Researcher: The target is human spectrin beta chain, non-erythrocytic 5 (SPTBN5): TPTMEGSLEFKQHLLPGGRQPSSSSWDSCRGNLQGSSLSLFLDERMAAEKVASIALLDLTGARCERLRGRHGRKHTFSLRLTSGAEILFAAPSEEQAESWWRALGSTAA

The starting nanobody, numbered sequentially like the target, is: DVQLVESGGGLVQPGGSLRLSCAASGRTFSSYAVGWFRQAPGKEREFIGAIMWSGGSTYYAVSEKGRFTISRDNSKNTLYLQMNSLRPEDTAVYYCAAKSGFTFELPTEYDYWGQGTLVTVSS

The predicted pose of the binder on its target:
């Protein structure tokens, strides 16, 4: 399972149980994929120190899908967790979005 | 560490407004979101809403739609809960809490809590 890290934007599209949040917008983070876990950190310093991740996602059973540029961003993919939660991600480039999609798809499968 | 202190609670008449403050200290940038909860006597803690520390996105409980607004002042490392059109059933101890995960509504997902500030809505 590949290791990957990089800058991402993310947006909570669906809450657990498939419920819609009352409002949602894009936010920045630094993502770190190791094994079946995706950690999101506030910024690069926090990621490098591996302290207080802002989210830790278990990718077991998750589904990852490449998206056409929807929701106000171009290089997007989604991650649907078994809880019914869905998080949208945007990478800085199409190449990076493809790399993330491949890495996440390999891990979730 | 993140330390949180709520203030601004007190007695207010029905229909009135009140602004609560949550002063954060320590490593506040390591927290993904700060949430506001309340707990009425004999009840479980109830989610009101949350604001992301980065970017300022907000999420509100469906039941609180339209009456409460969460905002922040990064220069003072302070978050606010503006409560309007208050009713007696809003009487509770109000808490702010900080978390590192994506889900916002469950108290068990919040790592740091303030001690609370009491709001009483009564004539």

Modeller: All structures and binding effects here are computed predictions, so experiments might show something different.

Researcher: With arginine in place of both Ser30 and Ser54, and serine in place of Thr103, does the binder attach better?

Modeller: Yes, it is predicted to attach far better, and becomes the best design so far. The starting binder has no reliable placement on the target. Now its Arg54, in CDR2, forms a salt bridge with target Asp27, hydrogen-bonds to target Ser28, and lies against target Phe10, Leu42 and Ile54. Binder Arg30 meets target Leu42, and binder Ser103 meets target Pro16. The charge pairing plausibly anchors the binder, but the three edits share the credit.

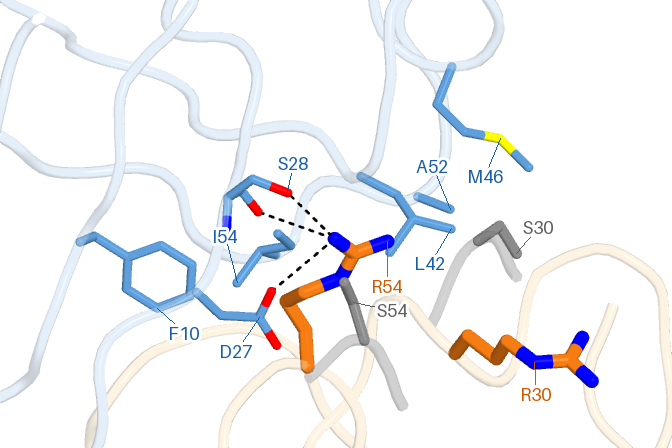
Arginine in place of binder Ser54 and Ser30, with old side chains gray, new ones orange, and target residues, including Asp27 and Leu42, blue. Here and below, any dashes link polar atoms that lie close in one sampled model; the text counts only contacts that most of the models share.

Researcher: Before I order serine in place of Arg30, tyrosine in place of Arg54 and threonine in place of Ser103, do they hurt binding?

Modeller: Yes, predicted binding suffers greatly, so they are dropped. The binder no longer docks convincingly. Tyrosine cannot replace the salt bridge to target Asp27, though the two reversions may also matter.

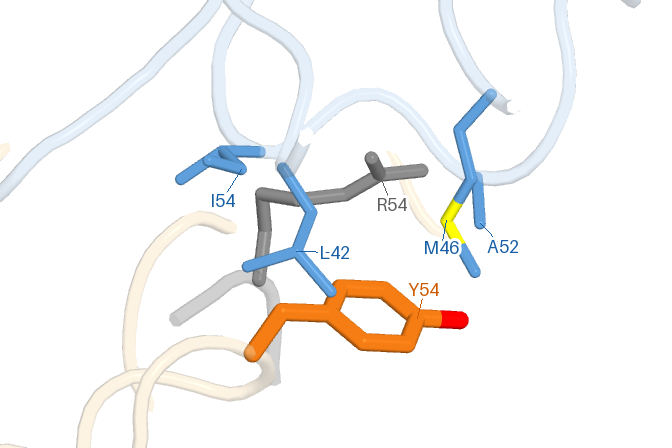
Tyrosine in place of binder Arg54, with the old binder overlaid on the new pose, near target Leu42, Met46, Ala52 and Ile54.

Researcher: Would tyrosine in place of Arg30 make a stronger or weaker binder?

Modeller: Weaker, in the prediction, so Arg30 stays. Either side chain rests on target Leu42, but with tyrosine, binder Arg54 loses its packing against target Phe10 and Asp27. The cost may therefore be indirect.

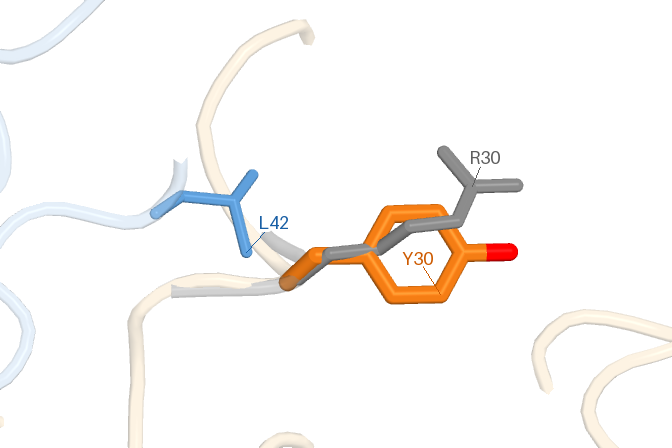
Tyrosine in place of binder Arg30, beside target Leu42.

Researcher: True or false: serine in place of Arg30, alanine in place of Met52 and threonine in place of Ser103 weaken binding.

Modeller: True, modelled binding is far worse, and the edits are discarded. Binder Met52 only grazes target Gln12 and Ile54 beforehand, while the other two residues touch target Leu42 and Pro16. Afterwards no dependable pose emerges, so binder Arg54 alone seems insufficient.

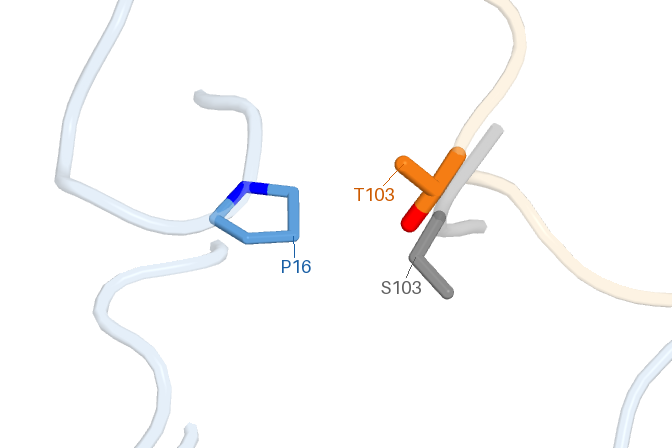
Threonine in place of binder Ser103, with target Pro16.

Researcher: Does it attach better with leucine in place of Thr28, glycine in place of Ala50 and threonine in place of Ser57?

Modeller: Yes, it is predicted to, making this the best design so far. Binder Thr57 keeps the hydrogen bond to target Ser24 and adds packing against target Gln12, Pro21 and Ser24, plausibly through its extra methyl group. Binder Leu28 contacts target Met46 and Ala52 as threonine does, but may suit these nonpolar neighbours better. Binder position 50 makes no lasting contact either way. This step isolates none of the three.

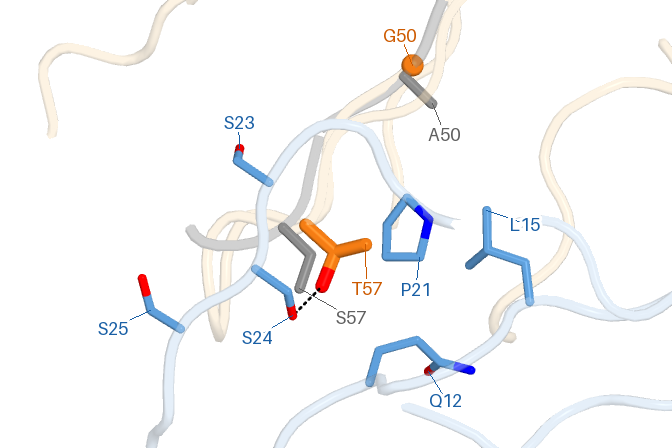
Threonine in place of binder Ser57 and glycine in place of Ala50, with target Gln12, Pro21 and Ser24.

Researcher: Do isoleucine in place of Leu28, threonine in place of Ser100 and serine in place of Thr108 hurt binding?

Modeller: No, the computed effect is essentially neutral, and they are not kept. Binder Ile28 still touches target Met46 and Ala52, and binder position 108 stays out of contact. Binder Thr100 gives up serine's hydrogen bonds to target Ser53, suggesting these are dispensable.

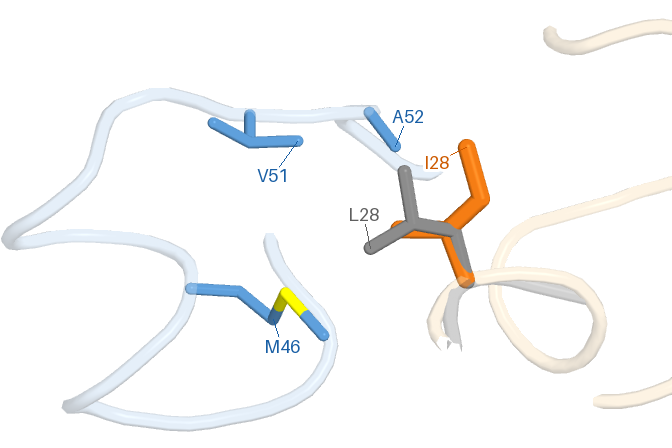
Isoleucine in place of binder Leu28, near target Met46, Val51 and Ala52.

Researcher: Is it stronger or weaker with isoleucine in place of Leu28, serine in place of Met52, valine in place of Glu64 and threonine in place of Ser100?

Modeller: Neither; predicted binding is comparable, so nothing carries forward. Binder Thr100 trades hydrogen bonds to target Ser53 for packing on target Ile54. Binder Ser52 loses methionine's faint contact, while neighbouring Trp53 settles against target Phe10 and Ile54. A salt bridge forms with target Asp43 and another breaks with target Glu49, so gains and losses may cancel.

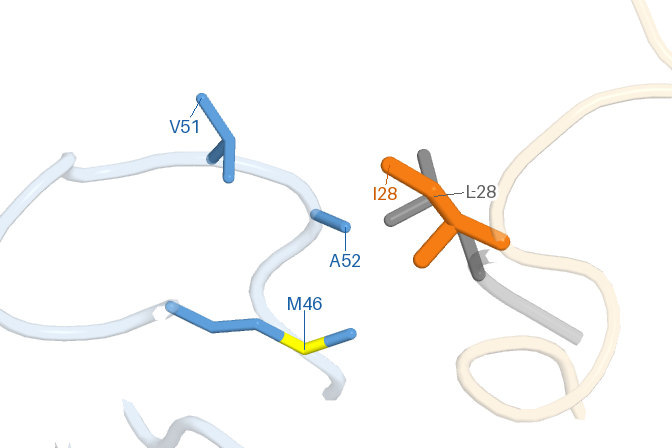
Isoleucine in place of binder Leu28, beside target Met46, Val51 and Ala52.

Researcher: True or false: serine in place of Met52 and tryptophan in place of Phe104 weaken binding.

Modeller: False; it is predicted to bind about as well, and the best design so far stands. Binder Trp104 retains the contact with target Leu15 and adds a hydrogen bond to target Gln12. Binder Ser52 makes no steady contact, and binder Arg30 and Arg54 lose some, perhaps offsetting that gain.

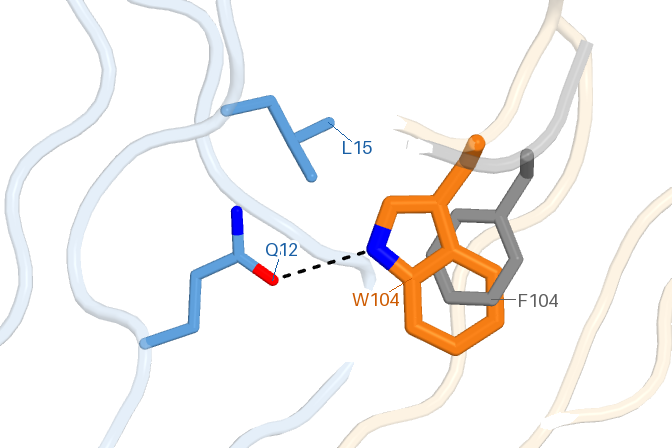
Tryptophan in place of binder Phe104, with target Gln12 and Leu15.

Researcher: Does valine in place of Glu64, alone, improve attachment?

Modeller: No, modelled attachment is about as before, so Glu64 stays. Neither residue at this framework position steadily contacts the target.

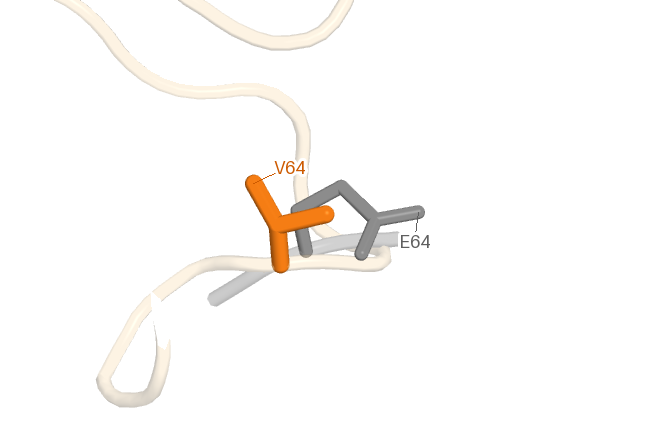
Valine in place of binder Glu64, with no target residue near enough to draw.

Researcher: Would phenylalanine in place of Arg27, isoleucine in place of Leu28, serine in place of Met52 and threonine in place of Ser100 hurt binding?

Modeller: No, they are predicted to help slightly, and this becomes the best design so far. The binder loses its salt bridge to target Glu49, its packing on target Met46 and its hydrogen bonds to target Ser53. In exchange, binder Thr100 and Trp53 press against target Ile54, Trp53 also reaches target Phe10, and binder Gly56 pairs backbones with target Ser25. That fit may just outweigh the losses. Binder Phe27 has no steady contact to explain its role.

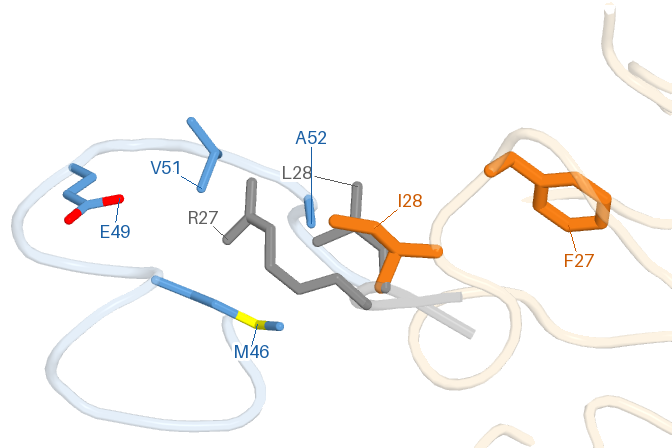
Isoleucine in place of binder Leu28 and phenylalanine in place of Arg27, with target Met46, Glu49 and Ala52.

Researcher: Is it stronger or weaker with leucine in place of Ile28, valine in place of Glu64 and tryptophan in place of Phe104?

Modeller: Neither, by prediction, so these are left out. Binder position 28 switches from target Ala52 to Met46. Binder Trp104 gains a hydrogen bond to target Gln12, possibly balanced by those lost to target Ala52 and Ser23.

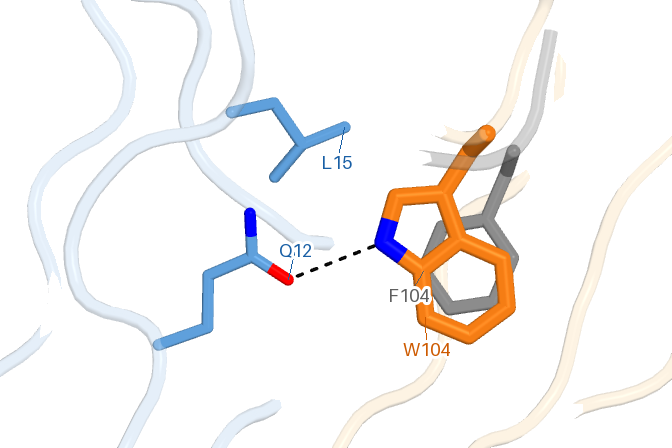
Tryptophan in place of binder Phe104, beside target Gln12 and Leu15.

Researcher: True or false: with valine in place of Glu64 and serine in place of Thr108, it binds less well.

Modeller: False; computed binding is much the same, and neither edit is adopted. Both positions stay out of contact. Binder Glu105 loses its salt bridge to target Arg19, apparently at little cost.

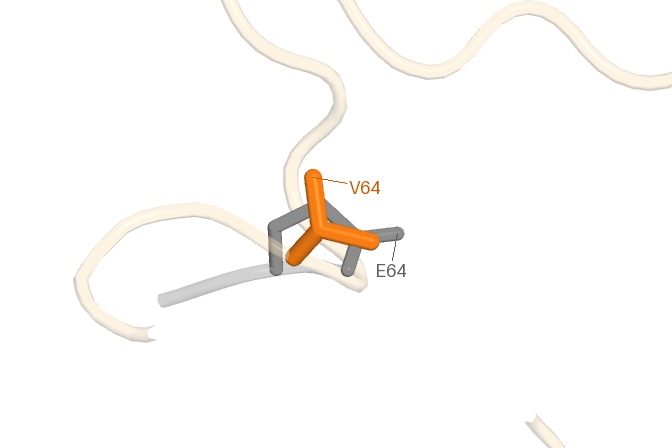
Valine in place of binder Glu64, with no target residue close enough to show.

Researcher: Does it attach better with alanine in place of Ser52, valine in place of Glu64 and tryptophan in place of Phe104?

Modeller: No, predicted attachment is about as before, so the best design so far remains. Binder Trp104 swaps packing on target Leu15 for a hydrogen bond to target Gln12. Alanine at binder position 52, like serine, makes no steady contact. Its tolerance here hints that the fourth step's collapse owes more to the reversions at binder positions 30 and 103.

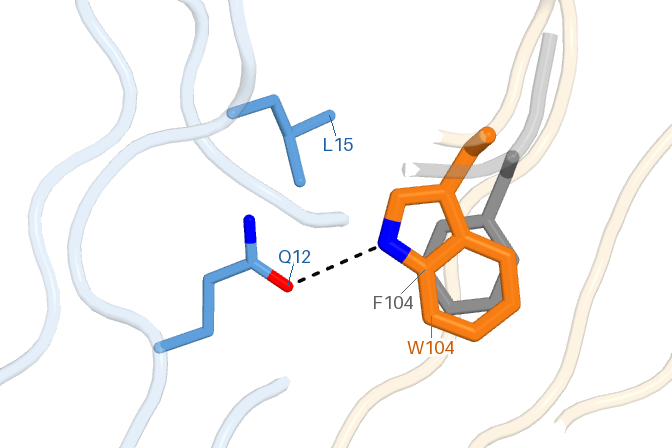
Tryptophan in place of binder Phe104, near target Gln12 and Leu15.

Researcher: Before I order methionine in place of Ile28 and serine in place of Tyr59, do they hurt binding?

Modeller: Yes, predicted binding suffers, and both are dropped. Binder Tyr59 lies against target Leu15 and Pro21 and hydrogen-bonds to target Arg19, whereas the shorter serine scarcely reaches that surface. Binder Met28 shifts from target Ala52 to Met46, as leucine does in an earlier neutral step. Losing tyrosine is thus the likelier cause, though it is not isolated.

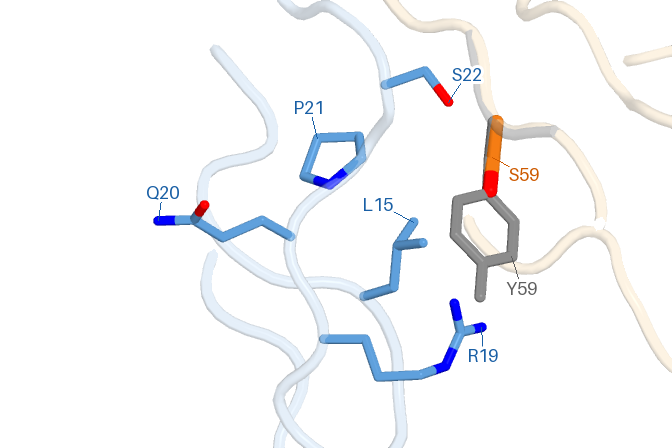
Serine in place of binder Tyr59, with target Leu15, Arg19 and Pro21.

Researcher: Would methionine in place of Val34, asparagine in place of Ser103 and tryptophan in place of Phe104 make it stronger or weaker?

Modeller: Neither; modelled binding is comparable, and they are not kept. Binder position 34 stays out of contact, and binder Asn103 still meets target Pro16. Binder Trp104 again exchanges packing on target Leu15 for a hydrogen bond to target Gln12, seemingly an even trade.

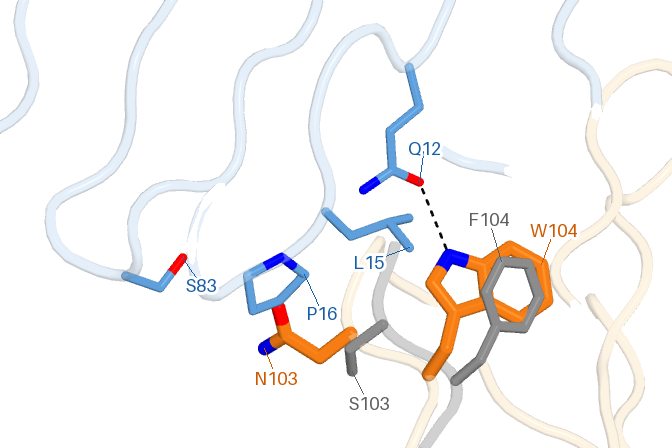
Tryptophan in place of binder Phe104 and asparagine in place of Ser103, with target Gln12, Leu15 and Pro16.

Researcher: Which design is best overall?

Modeller: The one from the tenth step, predicted to bind far better than the start: DVQLVESGGGLVQPGGSLRLSCAASGFIFRSYAVGWFRQAPGKEREFIGGISWRGGTTYYAVSEKGRFTISRDNSKNTLYLQMNSLRPEDTAVYYCAAKTGFSFELPTEYDYWGQGTLVTVSS

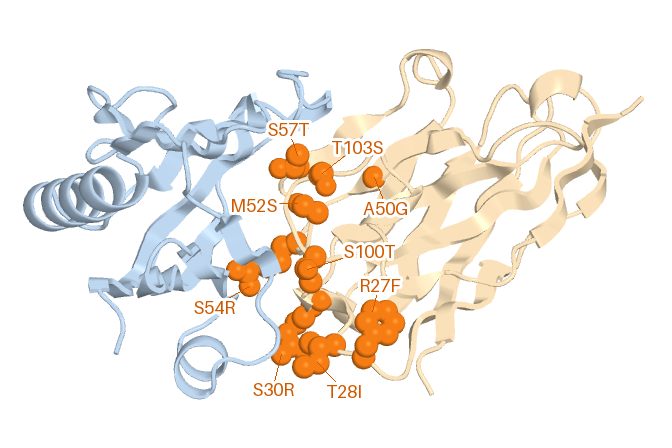
The final complex, with the target pale blue, the binder pale orange and side chains that differ from the start as orange spheres.

Researcher: What does this target want from a binder?

Modeller: The predictions favor arginine at binder position 54, facing target Asp27, and at 30, against target Leu42. They also favor aromatic packing: binder Trp53 on target Phe10 and Ile54, and binder Tyr59 on target Leu15 and Pro21. Binder Phe102, never edited, covers a hydrophobic patch including target Phe10, Leu40, Leu57 and Ile87. Backbone hydrogen bonds from binder Gly56, Thr58 and Gly101 hold the loops along the target's strands.

On the binder, leucine or isoleucine suits position 28, serine or threonine 100, serine or asparagine 103, and phenylalanine or tryptophan 104. The predictions argue against tyrosine at 30 and, from combined edits only, against tyrosine at 54, serine at 59, and Ser30 together with Thr103.